# Side-chain replacements in a minibinder against an Actinomycetes antitoxin

The target was an antitoxin from Actinomycetes.

Target sequence: MTSMSASEARASLYPLIEQVNDDAVAIHITSRKGNAVLISEDEYNSLRETLYLMRSPANAARLAQGIAQLESGDVMEIDMERLAKELE

Starting binder: MIFKLPKGVSEEVVKTFHKLVMGILKDEKSAEELAELAKELKELSKKDPNAMPIVVHAKHIARLAKEGNIEKAKKEIKRFKENGGKPPPFVPPQ

In silico complex, binder last:
């Protein structure tokens, strides 16, 4: 993760806003008063929506199970072009 | 283009996800139609517990499309494929 001081971030604020939006990255910002992270509003909203979904313990467990399957290779593969042909 | 989904998701989930993704990639569906497909995926997931990563991704890309950010939605579809079917909250930060 890219890291910089608050003074450096202030000096480059507009390019940093563009960077977090274009590249979907997070910027770590340090200061004596505490550290912060700059992320795009889209990334923030994605996190919020996911956390809201996970307020249900059943949904949280299902999401964890699906993620574990993806990470362990317990997957099915979908060929989008082949499936498009079959649906027409 | 080949996507990885959790094994055991239903054919209905696969078909609905396909419509959403292709609707975005080909610019063939309105933001309203894309939001309805994402809502349909959420409803289908109630009977299909393995579909939750797909639902998270679908809600994210439908919101981007609704906000006029169709190019960002296409980028997120590409990221989803490249990250093995894991939506953004489950991808390690750079």
């Amino acid at each position: 993760m890219t890291s910089m001081s608050a003074s450096e971030a202030r000096a480059s604020l507009y390019p940093l806003i563009e960077q977090v939006n274009d590249d979907a990255v997070a910027i770590h910002i340090t200061s004596r008063k505490g550290n912060a992270v700059l992320i795009s509003e889209d990334e923030y909203n994605s996190l919020r929506e996911t956390l809201y979904l996970m307020r249900s313990p059943a949904n949280a467990a299902r999401l964890a199970q699906g993620i574990a399957q993806l990470e362990s290779g317990d997957v099915m593969e979908i060929d989008m072009e082949r499936l498009a042909k079959e649906l027409e | 283009m080949i996507f990885k989904l959790p094994k055991g998701v239903s054919e209905e989930v696969v078909k609905t996800f396909h419509k959403l993704v292709m609707g975005i990639l080909k610019d063939e569906k309105s933001a309203e139609e894309l939001a309805e497909l994402a809502k349909e995926l959420k409803e289908l997931s109630k009977k299909d517990p393995n579909a939750m990563p797909i639902v998270v991704h679908a809600k994210h890309i439908a919101r981007l499309a609704k906000e006029g950010n169709i190019e960002k939605a296409k980028k997120e579809i590409k990221r989803f494929k490249e990250n093995g079917g894991k939506p953004p909250p489950f991808v390690p930060p750079q």

All structures and effects described here were predicted by computation, and none was measured in an experiment.

## Phe17 to Ile, Glu67 to Pro

The first variant replaced binder Phe17 with Ile and Glu67 with Pro, and it underperformed in silico against the starting design, our initial reference. Phe17 had rested against target Met80, a contact that Ile did not keep. Pro removed a negative charge near target Asp42, but it may have strained its helix, since proline lacks a backbone NH. Nearby, binder Arg63 lost its bonds to that aspartate. Neither replacement was kept.

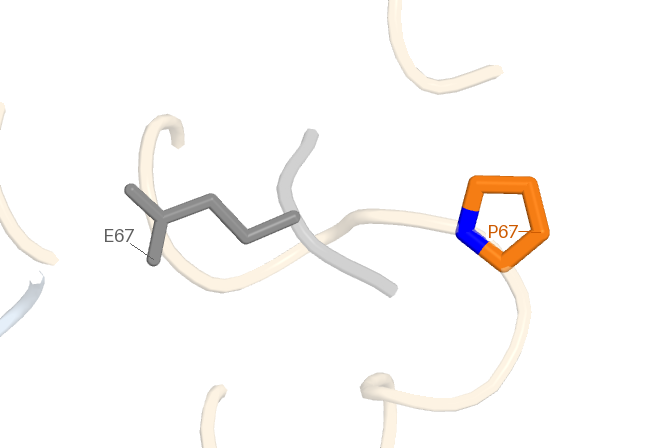
Glu67 to Pro, with the old binder laid onto the new pose, the old side chain gray and the new one orange; target residues, blue in close-ups, were too distant to draw. In every panel, a dashed line is a polar contact in that particular model; the text follows the consensus of the predictions, so the two can differ.

## Phe3 to Ile, Met52 to Gly, Ile77 to Leu

Together, Phe3 to Ile, Met52 to Gly and Ile77 to Leu were predicted to be roughly neutral. Ile3 preserved the backbone hydrogen bond to target Ile78 and the contact with target Met80, while position 77 had no stable target partner either way. Gly52 gave up methionine's packing against target Leu53, Asn59, Arg62 and Leu63. New binder contacts with target Met76 and Glu77 may have compensated. The reference stayed.

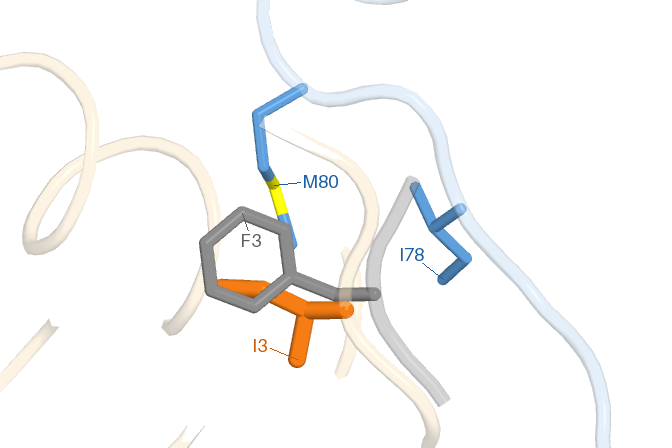
Phe3 to Ile, beside target Ile78 and Met80.

## Val9 to Trp, Glu67 to Arg

With Val9 to Trp and Glu67 to Arg, the predicted effect was strongly negative. Val9 had only grazed target Met76, and Glu67 had sat near target Asp42, where a positive charge might have seemed welcome. The variant could not be placed reliably on the target, however, so no new contacts were available to explain the result.

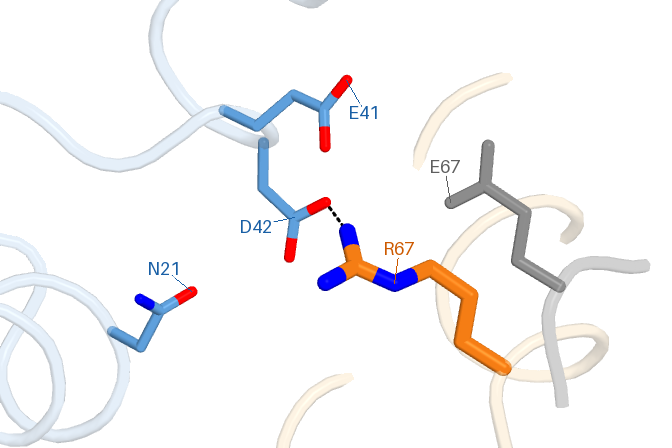
Glu67 to Arg, with target Asn21, Glu41 and Asp42.

## Val14 to Ser, Lys75 to Arg, Arg79 to Ile

Next came Val14 to Ser, Lys75 to Arg and Arg79 to Ile, and the modelled interface deteriorated. In the first helix, small, polar Ser14 hardly reached target Met76 and Ile78, which valine had covered. In the fourth, position 75 lost its hydrogen bond to the backbone of target Asp22, and position 79 its salt bridge to target Glu43. Any of these losses could have contributed.

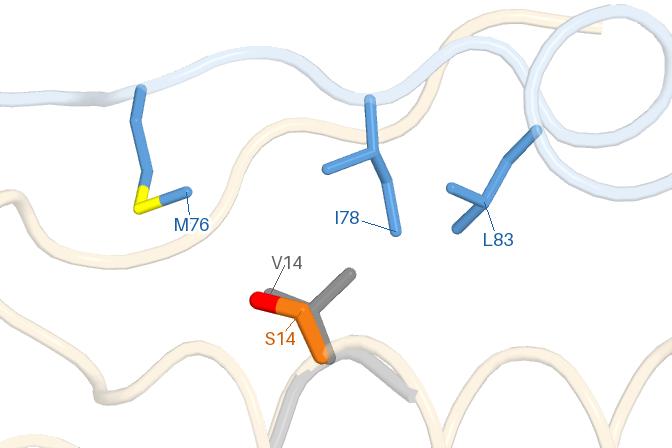
Val14 to Ser, near target Met76, Ile78 and Leu83.

## His60 to Asn, Asn69 to Lys

The variant carrying His60 to Asn and Asn69 to Lys outperformed the reference in silico by a wide margin. His60, in the third helix, had leaned on target Ser46, which Asn only brushed. In the following loop, Lys69 turned a marginal contact with target Asp42 into a salt bridge, although binder Arg63 lost its own. The new charge pairing was a plausible cause, but neither replacement was tried alone. This became the reference.

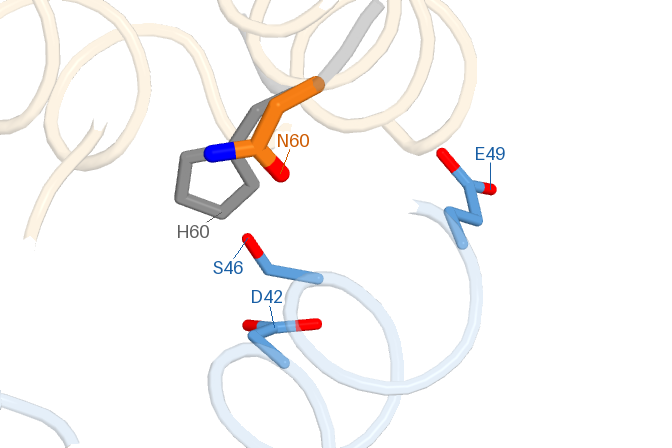
His60 to Asn, with target Asp42, Ser46 and Glu49.

## Lys15 to Glu, His18 to Val, Pro49 to Glu

Lys15 to Glu, His18 to Val and Pro49 to Glu were jointly predicted to be beneficial. Val18 gave up histidine's hydrogen bonds but stayed against target Met80, Leu83, Ala84 and Leu87, a nonpolar patch that probably suited it. Glu15 still touched target Leu87, while the replacement at loop position 49 loosened a contact with target Arg62. All three were carried into the new reference.

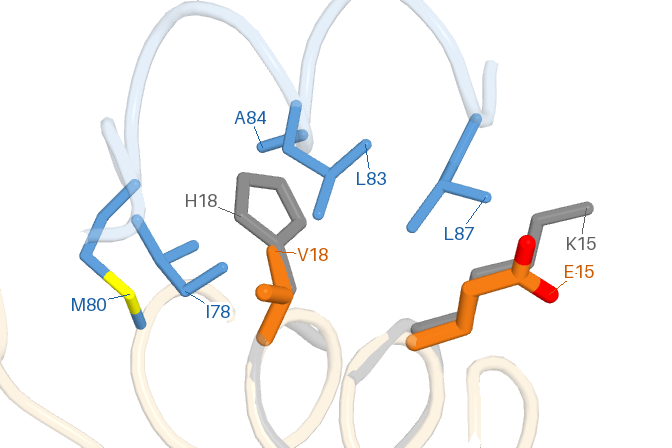
His18 to Val and Lys15 to Glu, with target Ile78, Met80, Leu83, Ala84 and Leu87.

## Glu15 to Asp, Met52 to Gln, Val56 to Ser

After Glu15 to Asp, Met52 to Gln and Val56 to Ser, the modelled interface deteriorated sharply. Asp15 stayed on target Leu87. Gln52 retained target Arg62 and Leu63 but lost Leu53 and Asn59, and Ser56 lost valine's faint contacts with target Leu53 and Leu63. Polar groups beside these leucines may have been costly, which would fit the milder outcome with Gly52.

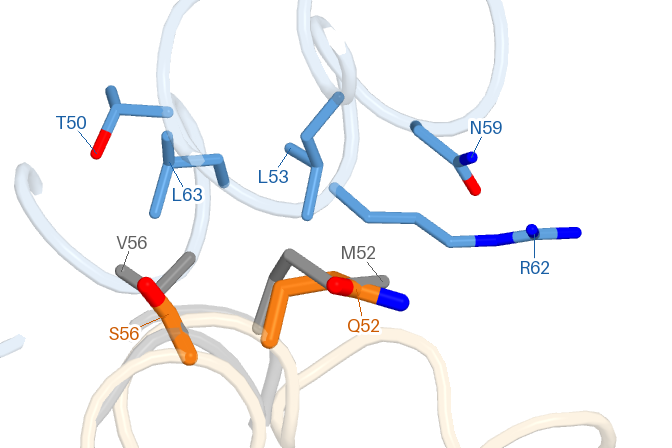
Met52 to Gln and Val56 to Ser, among target Thr50, Leu53, Asn59, Arg62 and Leu63.

## Lys7 to Trp, Met52 to Glu, Lys86 to His

Combining Lys7 to Trp, Met52 to Glu and Lys86 to His was predicted to be highly deleterious. Lys7 had lain along target Asp74 and Val75, and Lys86 along target Ile67, Leu70 and Glu71. A charge in methionine's largely nonpolar site was one suspect, but the variant yielded no trustworthy arrangement in which to check this.

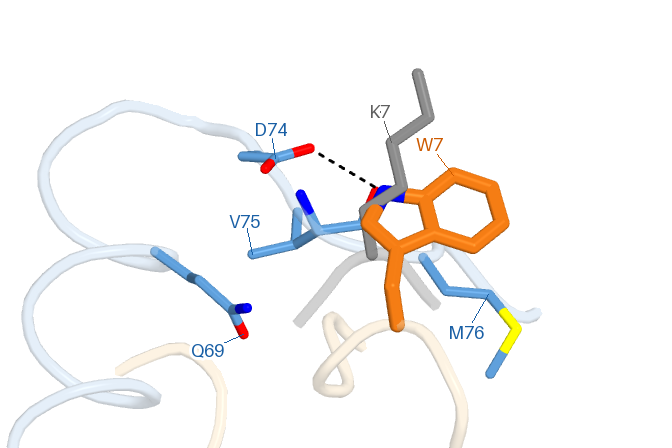
Lys7 to Trp, with target Gln69, Asp74, Val75 and Met76.

## Phe3 to Ile, Lys86 to Ile, Pro89 to Val

For Phe3 to Ile, Lys86 to Ile and Pro89 to Val, the predicted effect was positive. Ile3 again preserved the strand pairing. In the binder's tail, Ile86 let go of target Glu71 but kept Ile67 and Leu70, and Val89 reached target Ser46 and Thr50 as well as proline's partner, Leu47. Better nonpolar packing may have outweighed the salt bridges lost by binder Arg63 and Arg79. This variant took over as the reference.

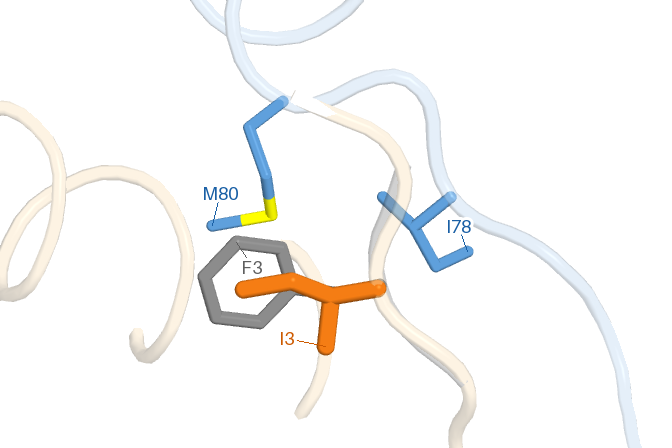
Phe3 to Ile, next to target Ile78 and Met80.

## Lys7 to Trp, Val21 to Phe, Asn50 to Tyr

A variant with Lys7 to Trp, Val21 to Phe and Asn50 to Tyr greatly underperformed in silico. Trp7 kept the backbone bonds to target Gln69 and Asp74, and Phe21 still met target Met80. Tyr50 traded a hydrogen bond to target Gln69 for packing, while binder Asp48 and Pro53 lost contacts nearby. The added bulk may have displaced that segment.

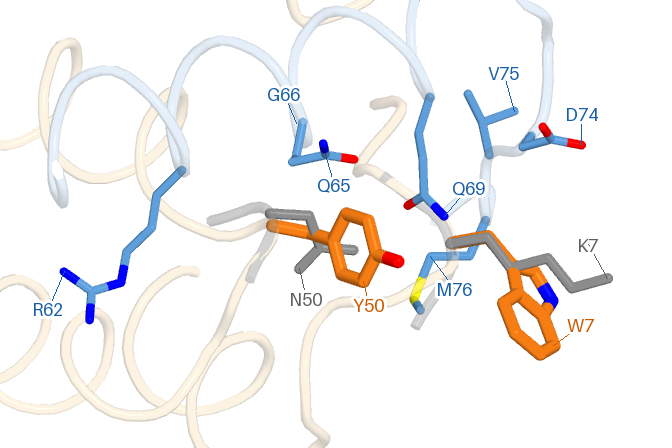
Lys7 to Trp and Asn50 to Tyr, with target residues including Gln65, Gln69, Asp74 and Val75.

## Phe17 to Leu, Met22 to His, Phe90 to Glu

Phe17 to Leu, Met22 to His and Phe90 to Glu had a large negative predicted effect. Leu17 scarcely reached target Met80, and His22 lost target Met80 and Glu81, keeping only Ala84. Glu90 found no lasting partner where phenylalanine had covered target Thr50 and Leu63. Thinner hydrophobic cover at both sites was the likely cost.

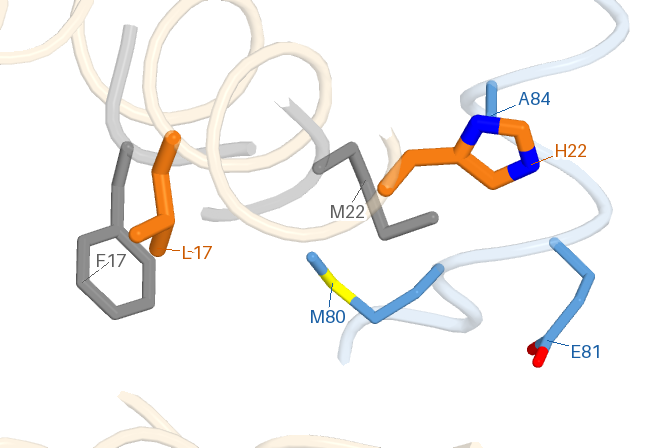
Met22 to His and Phe17 to Leu, near target Met80, Glu81 and Ala84.

## Ile3 to Phe, Asp48 to Pro, Phe90 to Val

With Ile3 to Phe, Asp48 to Pro and Phe90 to Val, the modelled interface deteriorated markedly. Phe3 made the same contacts as Ile. Pro48, however, lost the loop's backbone hydrogen bond to target Arg62, and the shorter Val90 no longer held target Thr50 and Leu63. Those losses seemed the likelier causes, though their shares could not be separated.

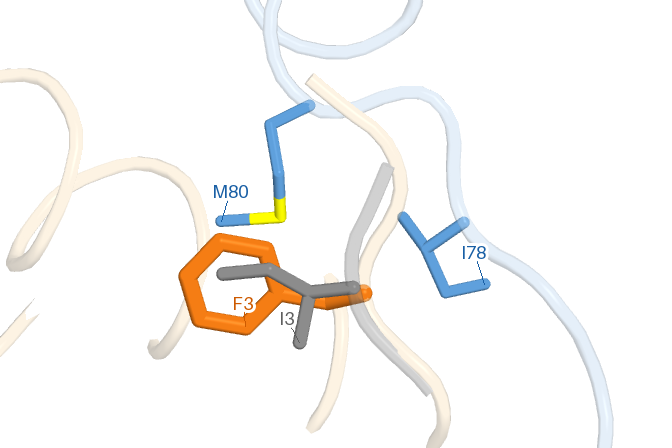
Ile3 to Phe, beside target Ile78 and Met80.

## Glu49 to Pro, Asn60 to His, Val89 to Pro

Three reversions in the binder, Glu49 to Pro, Asn60 to His and Val89 to Pro, were predicted to be strongly deleterious. Position 49 remained peripheral, but its neighbour Asp48 lost the bond to target Arg62. His60 gained contact with target Asp42 and Ser46, whereas Pro89 kept only target Leu47. Retaining binder Lys69 was evidently not enough to protect the design.

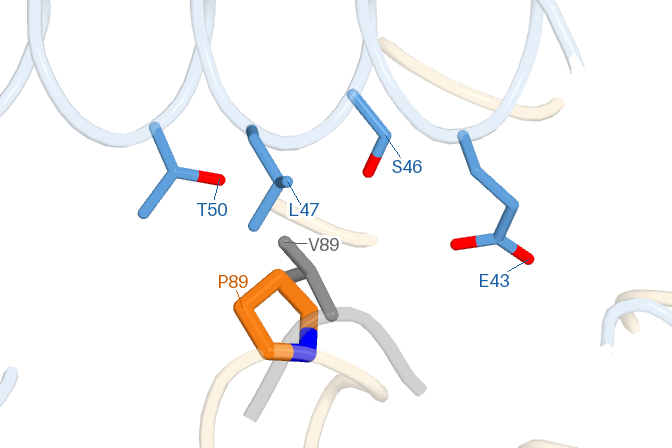
Val89 to Pro, with target Glu43, Ser46, Leu47 and Thr50.

## Ile3 to Val, Met52 to Tyr, Pro93 to Ile

The combination of Ile3 to Val, Met52 to Tyr and Pro93 to Ile underperformed in silico. All three positions kept their partners. Tyr52 even added a hydrogen bond to target Asn59, and Ile93 reached beyond target Val25 and Ala26 to Glu43. The contacts did not explain this outcome.

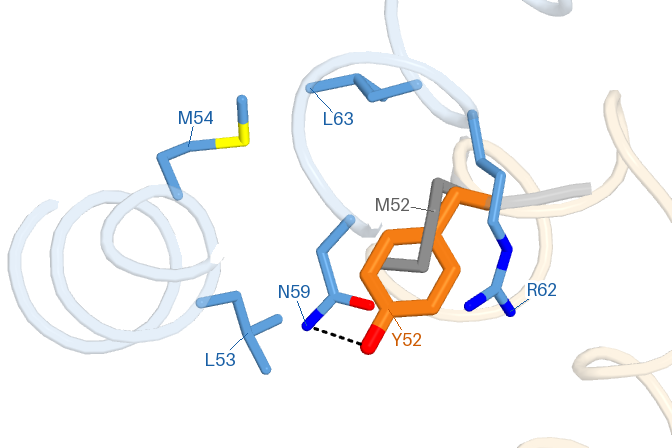
Met52 to Tyr, among target Leu53, Met54, Asn59, Arg62 and Leu63.

## Asn50 to Gln, Lys72 to Ser, Pro93 to Trp

For Asn50 to Gln, Lys72 to Ser and Pro93 to Trp, the predicted effect was negative. Gln50 touched target Gln69 without asparagine's hydrogen bond. Ser72, in the fourth helix, lost lysine's hydrogen bond to target Asn21 and salt bridge to target Asp42. Trp93 spread onto target Ile39 and Leu47, which apparently did not make up for these polar losses.

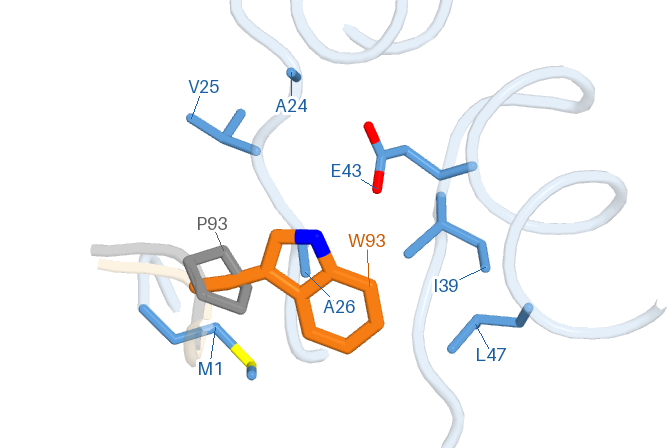
Pro93 to Trp, with target residues including Val25, Ala26, Ile39 and Leu47.

## Asn50 to Tyr, Pro53 to Tyr

Asn50 to Tyr and Pro53 to Tyr made the modelled interface deteriorate severely. Pro53 had nestled against target Leu63, Gly66, Ile67 and Leu70, and tyrosine kept only Leu70. Glycine leaves a shallow hollow on a helix, probably too small here for an aromatic ring. Tyr50 also lost the hydrogen bond to target Gln69, and the variant was set aside.

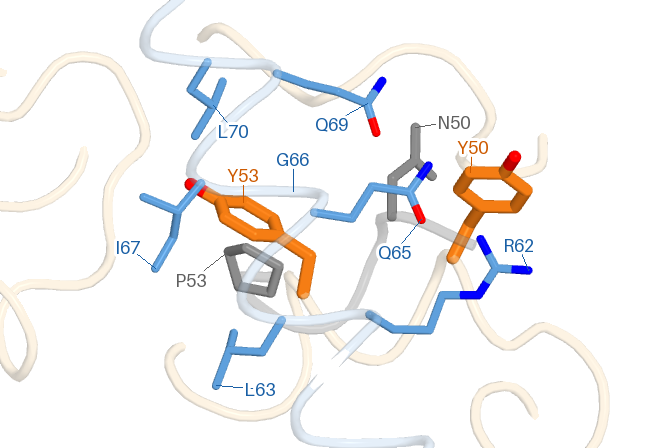
Pro53 to Tyr and Asn50 to Tyr, with target residues including Leu63, Gly66, Gln69 and Leu70.

## The resulting design and what the target wanted

The best design came from the ninth variant and far outperformed the start in silico. It carried Phe3 to Ile, Lys15 to Glu, His18 to Val, Pro49 to Glu, His60 to Asn, Asn69 to Lys, Lys86 to Ile and Pro89 to Val.

Final binder: MIIKLPKGVSEEVVETFVKLVMGILKDEKSAEELAELAKELKELSKKDENAMPIVVHAKNIARLAKEGKIEKAKKEIKRFKENGGIPPVFVPPQ

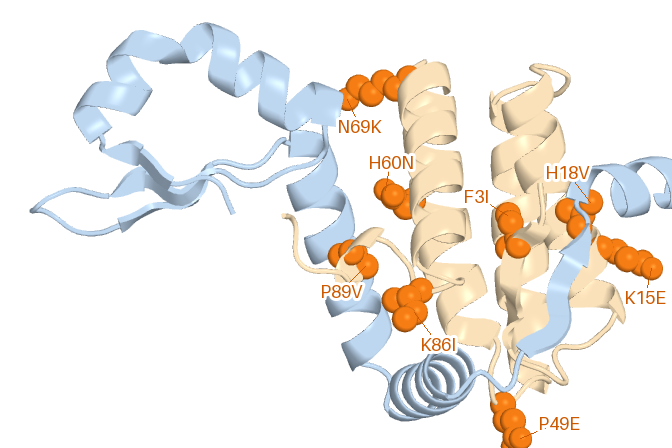
The final complex, with the target pale blue, the binder pale orange and the side chains that differ from the start as orange spheres.

Because replacements always came in groups, the preferences of single positions remained inferences. At the target's C-terminal end, the predictions favored a binder whose residues 1 to 7 paired through their backbone with the stretch from target Asp74 to Met80. Hydrophobic binder residues Ile3, Val14, Phe17, Val18, Val21 and Met22 covered the patch around target Ile78 and Met80.

Along the target's central helices, they favored compact Pro53 and nonpolar Met52, Ile86, Val89 and Phe90 on the binder, supported by hydrogen bonds from its Asn50 and the backbone of its Asp48. Opposite the acidic surface, they favored positive side chains: binder Lys69 and Lys72 for target Asp42, and binder Lys59 and Arg63 for target Glu49.

The predictions argued against variants that put polar or charged residues at binder positions 14, 22, 52, 56 or 90, shrank Phe17 or Phe90, placed bulky aromatics at 7, 50 or 53, or introduced proline at 48 or 67.